# Side-chain replacements in a nanobody directed at a Lysinibacillus protein

One phenylalanine on a target helix stands out at this site, where CDR1, CDR3 and the framework of the starting nanobody converge on it. The target is a bacterial type II secretion system protein E domain-containing protein from Lysinibacillus. All structures and binding effects described here come from structure prediction, not laboratory measurement.

Target sequence: MQNFETVVEKKCEQLLLKAYHFGASDLLLVPESVRYRIYFRKYDKLLQAGELPNELAERMISFYKFLAALDISERRKPQSGSFQKAMEQDQYAFRVSTLPSVFFKESLIIL

Starting nanobody sequence: QVQLVESGGGLVQAGGSLRLSCTASGRSISDYIMAWFRQAPGKERDRVSAISYSGTATWYHDSVKGRFTISRDNAKNTVYLQMNSLKPEDTAVYYCAAIDLFDISSADLVKYWGQGTQVTVSS

Structure prediction before any mutation:
Amino acid sequence: MQNFETVVEKKCEQLLLKAYHFGASDLLLVPESVRYRIYFRKYDKLLQAGELPNELAERMISFYKFLAALDISERRKPQSGSFQKAMEQDQYAFRVSTLPSVFFKESLIIL
Amino acid sequence: QVQLVESGGGLVQAGGSLRLSCTASGRSISDYIMAWFRQAPGKERDRVSAISYSGTATWYHDSVKGRFTISRDNAKNTVYLQMNSLKPEDTAVYYCAAIDLFDISSADLVKYWGQGTQVTVSS
Repeated sequence: MQNFETVVEKKCEQLLLKAYHFGASDLLLVPESVRYRIYFRKYDKLLQAGELPNELAERMISFYKFLAALDISERRKPQSGSFQKAMEQDQYAFRVSTLPSVFFKESLIIL
Repeated sequence: QVQLVESGGGLVQAGGSLRLSCTASGRSISDYIMAWFRQAPGKERDRVSAISYSGTATWYHDSVKGRFTISRDNAKNTVYLQMNSLKPEDTAVYYCAAIDLFDISSADLVKYWGQGTQVTVSS
């Protein structure tokens, strides 16, 4: 049985794979008052791809931010970084950007 | 309770290679993101590389990208740093770290530090 940390990594990977197989150029996690909304950008359009409870979304964001060498505690200014991920026998670089948002939360953009 | 012990450091000529190992006792490292940090004399401790729980996501500081490779073997409770094309500026004490992302009591997120192993690269 996996602990909570490895469950978060699996969900982060599944979300990246879903965006990749959809053909999205960008994956966005955007906070709303009671949830985060998932968007995929494709053909310069934002398409709703689901939602996440706040607690899970914030854990997933912390995971992406840590791997991209962003300051996890900094939510008031934009940040940018990158990490590498092995997916389906290939190595991919993912860029992670954050933008300040309402409720001391932030949007996450993965390219 | 986790204890981390680094090994594999030493003196090497520029252009050479070293492989650092960090073996954990107490608990499985599969529960932690693992990282290598280094501290050169008179400088702060900097993150060199990190590797996710499964080993499939990695990060490298720009100064080592393409030369260093982090890997983990959860069955052996060990994390590695393969260091190739070493330069004198890589001279530092290298520390293994276990990261707890969700422990809100830690500002640097490092729950366990190793004791460090010296790497010295001569010209």

Numbering runs sequentially along each chain and follows no antibody scheme. The phenylalanine is target F66, which shares its helix with F63 and L67. Another target helix carries the acidic E5, E9 and E13, and a strand presents Q84, K85 and A86. All replacements are in the binder, and each variant is compared with its parent, the best design up to that point.

1. Scoring of D to H at position 31 against the target places it above the parent in predicted affinity. In CDR1, D31 hydrogen bonds to target N3, whereas H31 packs against N3 and hydrogen bonds to target E5. Binder S30 takes up a hydrogen bond to N3. Exchanging a negative charge for a hydrogen-bond donor plausibly suits this acidic helix. H31 is carried forward.

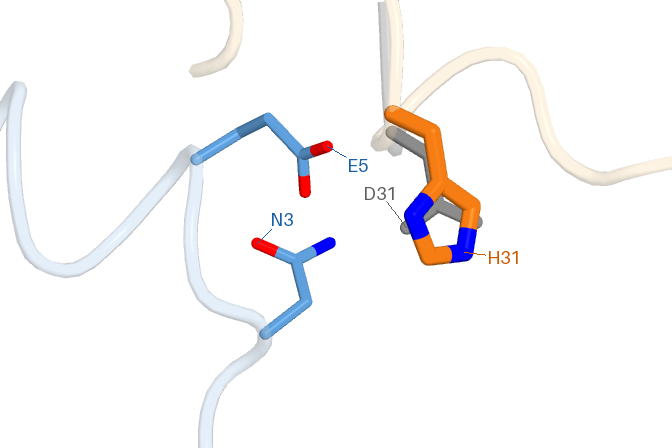
D to H at position 31 beside target N3 and E5, with the old side chain gray, the new one orange and target residues blue. Only one of the repeated predictions is pictured each time, with dashes for its possible hydrogen bonds; the text follows the consensus of the predictions, so the two can differ.

2. For S to T at position 52 with T to V at position 56, both in CDR2, the model expects binding to fall sharply. T52 preserves the contacts with target E9 and F63. V56, which has no hydroxyl, gives up hydrogen bonds to target E9 and K85, packing on K85 and backbone pairing with A86. Binder R47 also leaves target F66 and A69. Position 56 is the likelier cause, although it is not tested alone here.

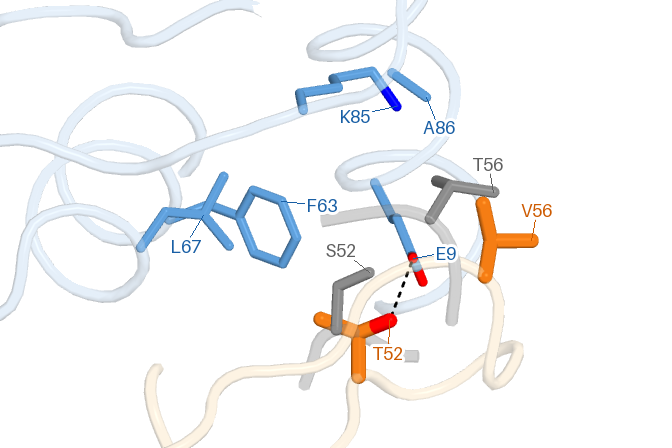
S to T at position 52 and T to V at position 56, with target E9, F63, L67, K85 and A86.

3. As a result of I to S at position 33 and L to N at position 109, predicted affinity decreases greatly. S33 in CDR1 gains a hydrogen bond to target E9 and still touches F66, but loses F63. N109 in CDR3 leaves F66 and only grazes target I72. Small or polar side chains probably cover these aromatic rings less well than isoleucine and leucine do.

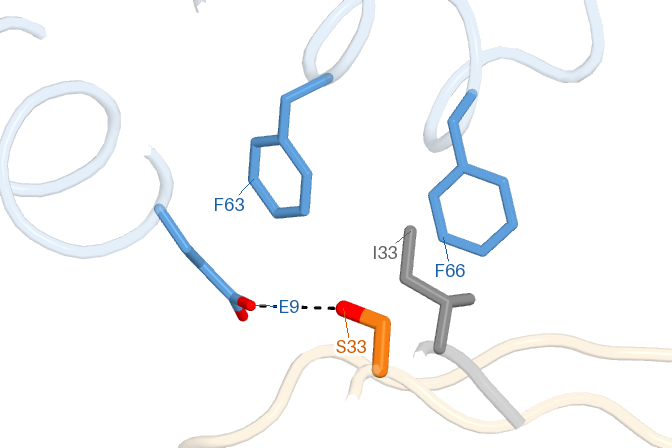
I to S at position 33, with target E9, F63 and F66.

4. With H to D at position 31 and A to P at position 107, modelled affinity probably sinks far below the parent's. D31 regains its hydrogen bond to target N3 but forfeits the one to E5, and binder F102 loses target F4 and V8. Neither residue at 107 makes steady target contact. The reversal agrees with variant 1, and proline may add a cost by constraining CDR3.

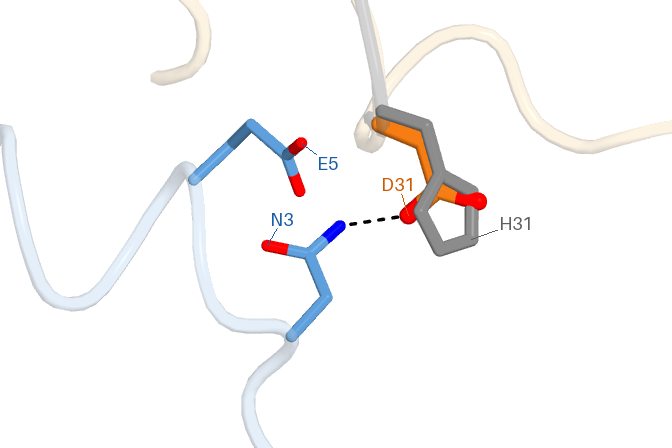
H to D at position 31, with target N3 and E5.

5. For the binder in complex with the target, T to S at position 56 is predicted to reduce affinity. Serine keeps the hydrogen bonds to target E9 and K85 and the backbone pairing with A86, but no longer packs against K85. In this parent, the threonine methyl group appears to supply that contact.

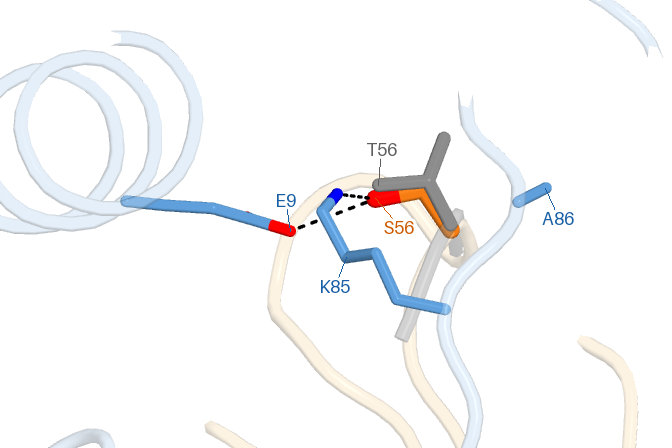
T to S at position 56, with target E9, K85 and A86.

6. The variant with S to R at position 54 and T to V at position 58 should, by prediction, bind less avidly than the parent. R54 trades a side-chain hydrogen bond to target E9 for a salt bridge with E13 and packing on T6, E9 and K10. V58 retains backbone pairing with target Q84, while binder T56 stops packing on K85. The added CDR2 contacts bring no net benefit, and the cost cannot be assigned to either replacement.

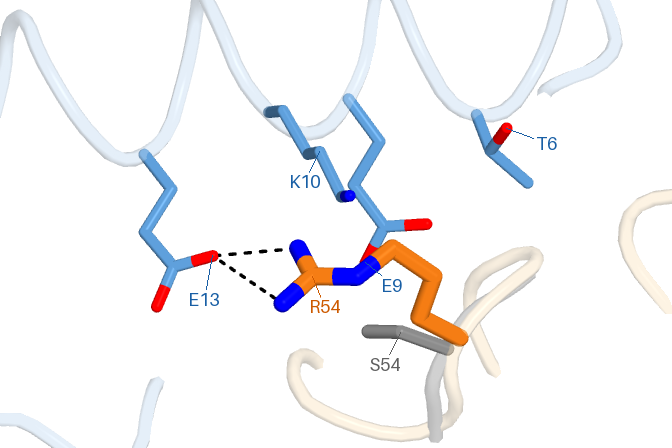
S to R at position 54, with target T6, E9, K10 and E13.

7. Scoring of L to T at position 101 puts its predicted binding below the parent's. L101 in CDR3 spans target S62, F63 and F66, whereas T101 reaches only F66. This single replacement suggests that the aromatic patch needs a longer, nonpolar side chain here.

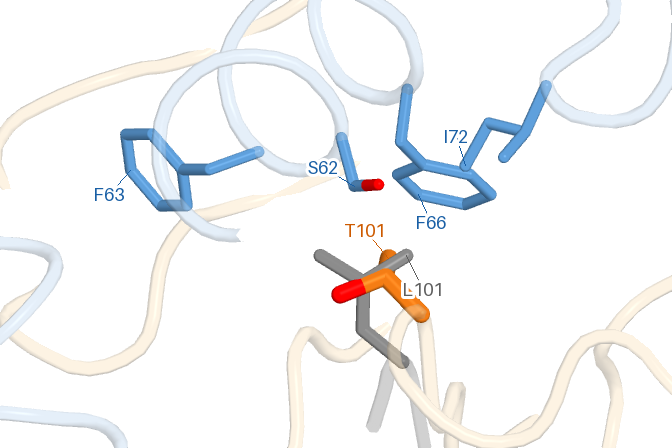
L to T at position 101, with target S62, F63, F66 and I72.

8. For Y to I at position 53 with D to L at position 100, the model expects binding to rise. I53 in CDR2 keeps the tyrosine's contacts with target E5 and E9 but loses F63. L100 in CDR3 packs against E5, where D100 has no steady contact. Binder H31 shifts its hydrogen bond to target T6, and binder S54 and T56 gain hydrogen bonds to E13. Removing a negative charge near the acidic helix may help, but the credit belongs to the pair, and both are carried forward.

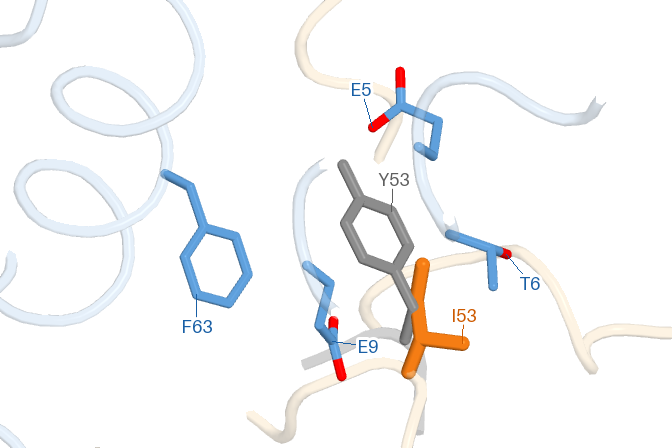
Y to I at position 53, with target E5, T6, E9 and F63.

9. As a result of L to S at position 101 and F to I at position 102, computed affinity drops steeply. CDR3 rearranges: S101 abandons target F63 and F66, and I102 moves from E5, V8 and R59 onto S62, F63, F66 and I72. Both backbone hydrogen bonds to E5 disappear, as does packing by binder L100. Isoleucine seems to fill the leucine's place at the expense of the loop's hold on the acidic helix.

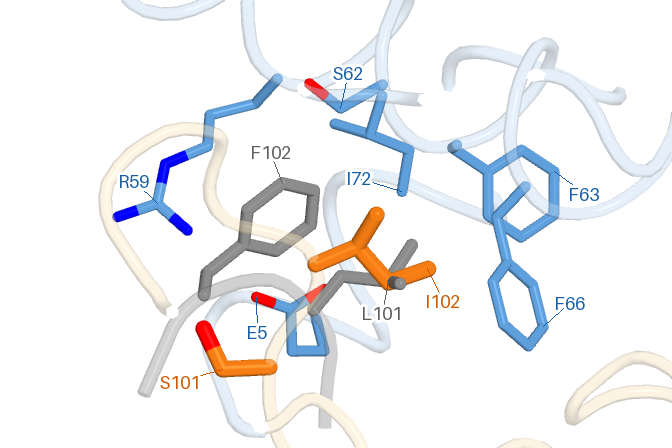
L to S at position 101 and F to I at position 102, with the old binder laid onto the new pose and target E5, R59, S62, F63, F66 and I72 drawn.

10. With T to S at position 56 in the present parent, predicted affinity probably stays level. Serine retains hydrogen bonds to target E13 and K85 and backbone pairing with A86. Unlike in variant 5, it also packs against K85, which may explain the different outcome.

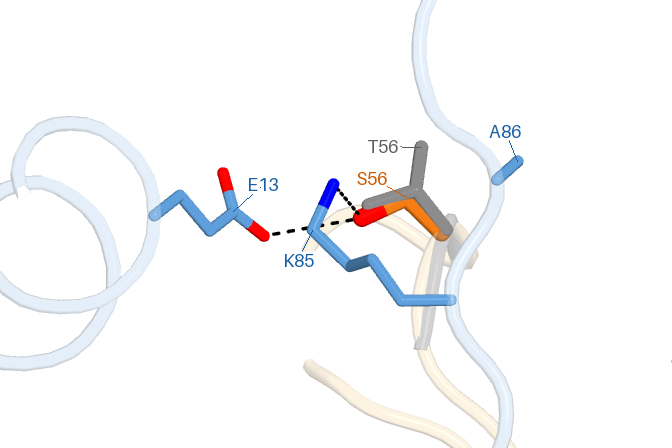
T to S at position 56, with target E13, K85 and A86.

11. In the modelled complex, A to F at position 57 is an affinity-enhancing change. A57 in CDR2 touches only target L67 and F83. The phenylalanine keeps both and extends to E9, C12, E13, L16, F63 and K85, apparently filling a largely hydrophobic pocket between the helices and the strand. That burial seems to outweigh the loss of hydrogen bonds from binder S54 and T56 to E13. F57 is carried forward.

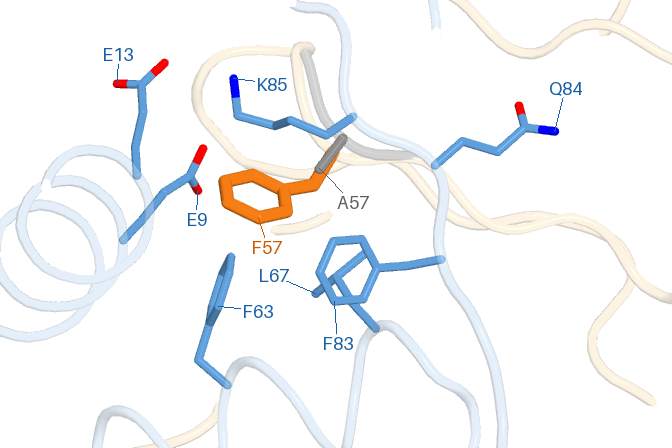
A to F at position 57, with target E9, E13, F63, L67, F83, Q84 and K85.

12. The variant with F to Y at position 102 is expected to bind about as well as the parent. Y102 loses packing on target E5, V8 and R59, and its backbone hydrogen bond moves from E5 to R59. Binder L109 gains target I72. The contacts do not clearly explain why the lost packing costs so little. The parent keeps F102.

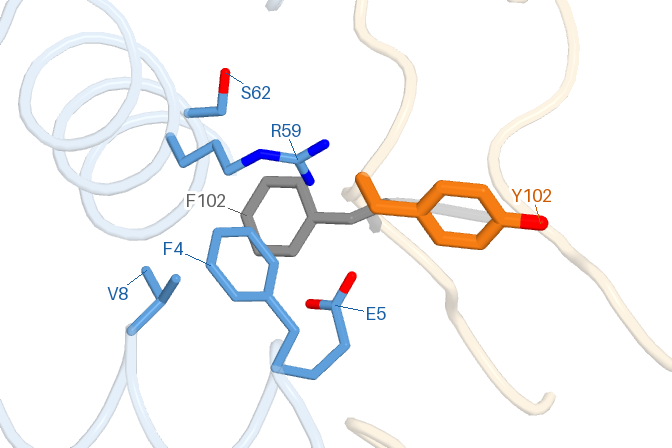
F to Y at position 102, with target F4, E5, V8, R59 and S62.

13. Scoring of S to N at position 54 leaves it level with the parent in predicted binding. The backbone hydrogen bond to target E9 persists, while the side chain switches from E9 to E13. Either glutamate appears to be an adequate partner for a small polar residue. S54 stays.

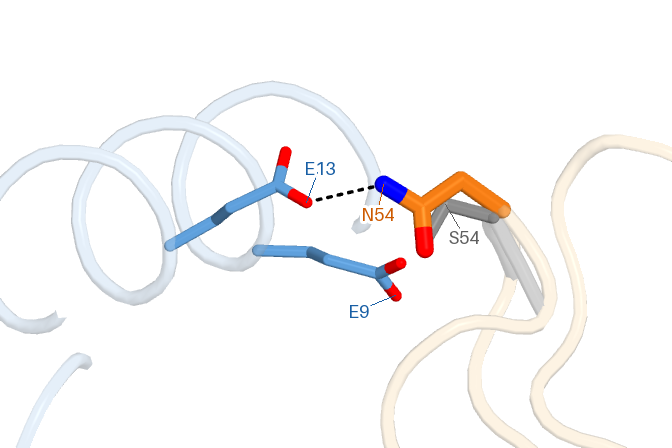
S to N at position 54, with target E9 and E13.

14. For L to R at position 101 with D to A at position 103, the model expects a large fall in binding. R101 loses packing on target F63 and F66 and the backbone hydrogen bond to E5, and places its positive charge near target R59. Binder L100 and F102 also lose contacts with the acidic helix. Position 103 only brushes the target in either form, so the arginine is the likelier cause, consistent with variant 7.

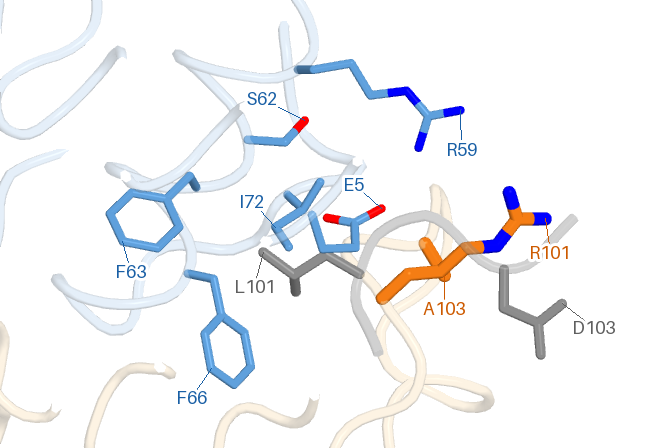
L to R at position 101 and D to A at position 103, with target E5, R59, S62, F63, F66 and I72.

15. As a result of F to Q at position 57 and W to V at position 59, predicted affinity decreases severely. The model cannot place this binder reliably, so its new contacts are unknown. In the parent, F57 fills the pocket and W59 covers target L67, A68 and A69. Losing both aromatic rings plausibly deprives CDR2 of its hydrophobic anchorage.

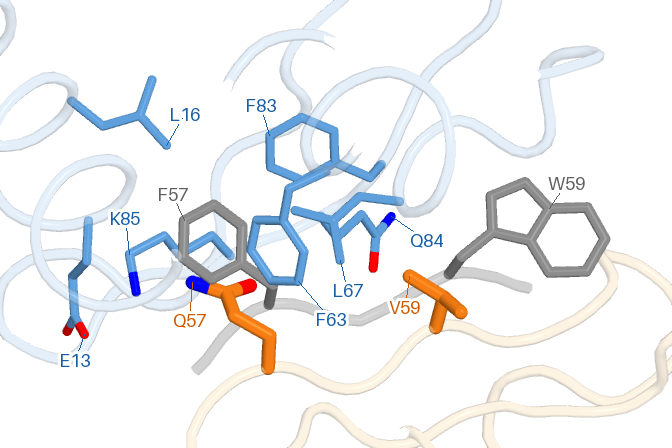
F to Q at position 57 and W to V at position 59, with target E13, L16, F63, L67, F83, Q84 and K85.

16. With T to S at position 56 in the F57 parent, computed affinity probably remains about the same. Serine loses the hydrogen bond to target K85 but keeps packing on it and backbone pairing with A86. Across the serine variants, the outcome tracks the K85 packing more closely than that hydrogen bond. T56 stays.

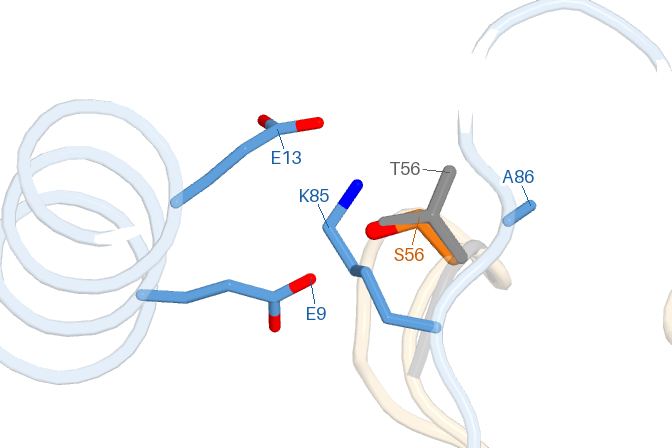
T to S at position 56, with target E9, E13, K85 and A86.

17. In the complex, W to L at position 59 with L to H at position 100 is predicted to reduce affinity strongly. L59 touches target F66 and L67 but no longer A68 or A69. H100 hydrogen bonds to target E5 instead of packing on it. Binder T56 loses its side-chain contacts with K85 and its pairing with A86, gaining only a backbone hydrogen bond to K85. The broad tryptophan ring may help hold CDR2 against the strand, although this pair does not isolate it.

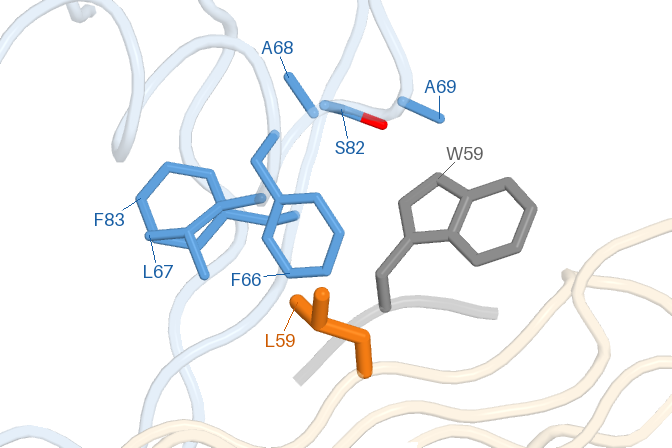
W to L at position 59, with target F66, L67, A68, A69, S82 and F83.

18. The variant with L to S at position 100 should bind much as the parent does, according to the model. A hydrogen bond to target E5 replaces packing against it, and binder L109 gains target I72. Position 100 thus appears to tolerate a small polar residue, which points toward position 59 as the main liability in variant 17. L100 stays.

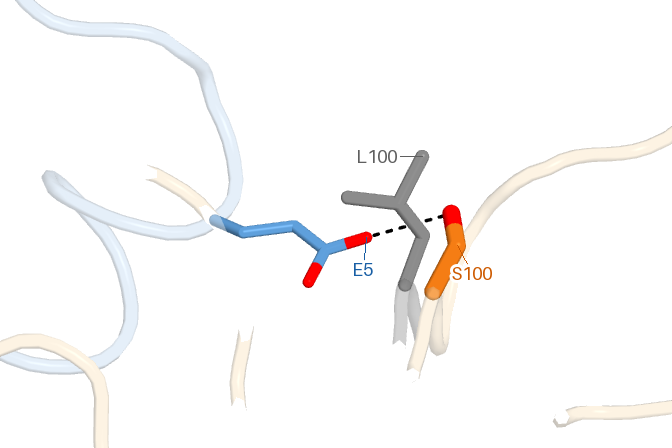
L to S at position 100, with target E5.

The best design is variant 11, which differs from the start by H31, I53, F57 and L100. Its predicted binding is far stronger than that of the starting nanobody, and its interface is modelled with confidence.

Final nanobody sequence: QVQLVESGGGLVQAGGSLRLSCTASGRSISHYIMAWFRQAPGKERDRVSAISISGTFTWYHDSVKGRFTISRDNAKNTVYLQMNSLKPEDTAVYYCAAILLFDISSADLVKYWGQGTQVTVSS

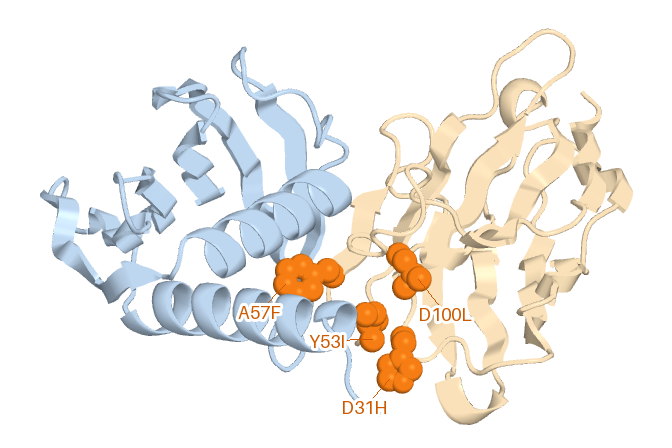
The whole final complex, with the target pale blue, the binder pale orange and side chains that differ from the start as orange spheres.

The predictions favor a binder that covers the target's hydrophobic surface. Phenylalanine at binder position 57 suits the pocket lined by target C12, L16, F63, L67 and F83, and leucine at 101 suits target F63 and F66. Binder I33, W59 and L109 extend this cover, though the evidence for them comes from paired replacements.

Around that core, the model favors histidine over aspartate at binder position 31 and small hydrogen-bonding side chains at 52 and 54 facing the target glutamates. Position 56 does best with a hydroxyl-bearing residue that packs on target K85, while the backbone at 56 and 58 pairs with the target strand. Binder I53 and L100 are favored together, with serine also accepted at 100, and position 102 accepts either phenylalanine or tyrosine.

The predictions argue against short, polar or charged replacements over the aromatic patch, aspartate at 31 beside the acidic helix, positive charge near target R59, and changes that loosen CDR2 from the strand.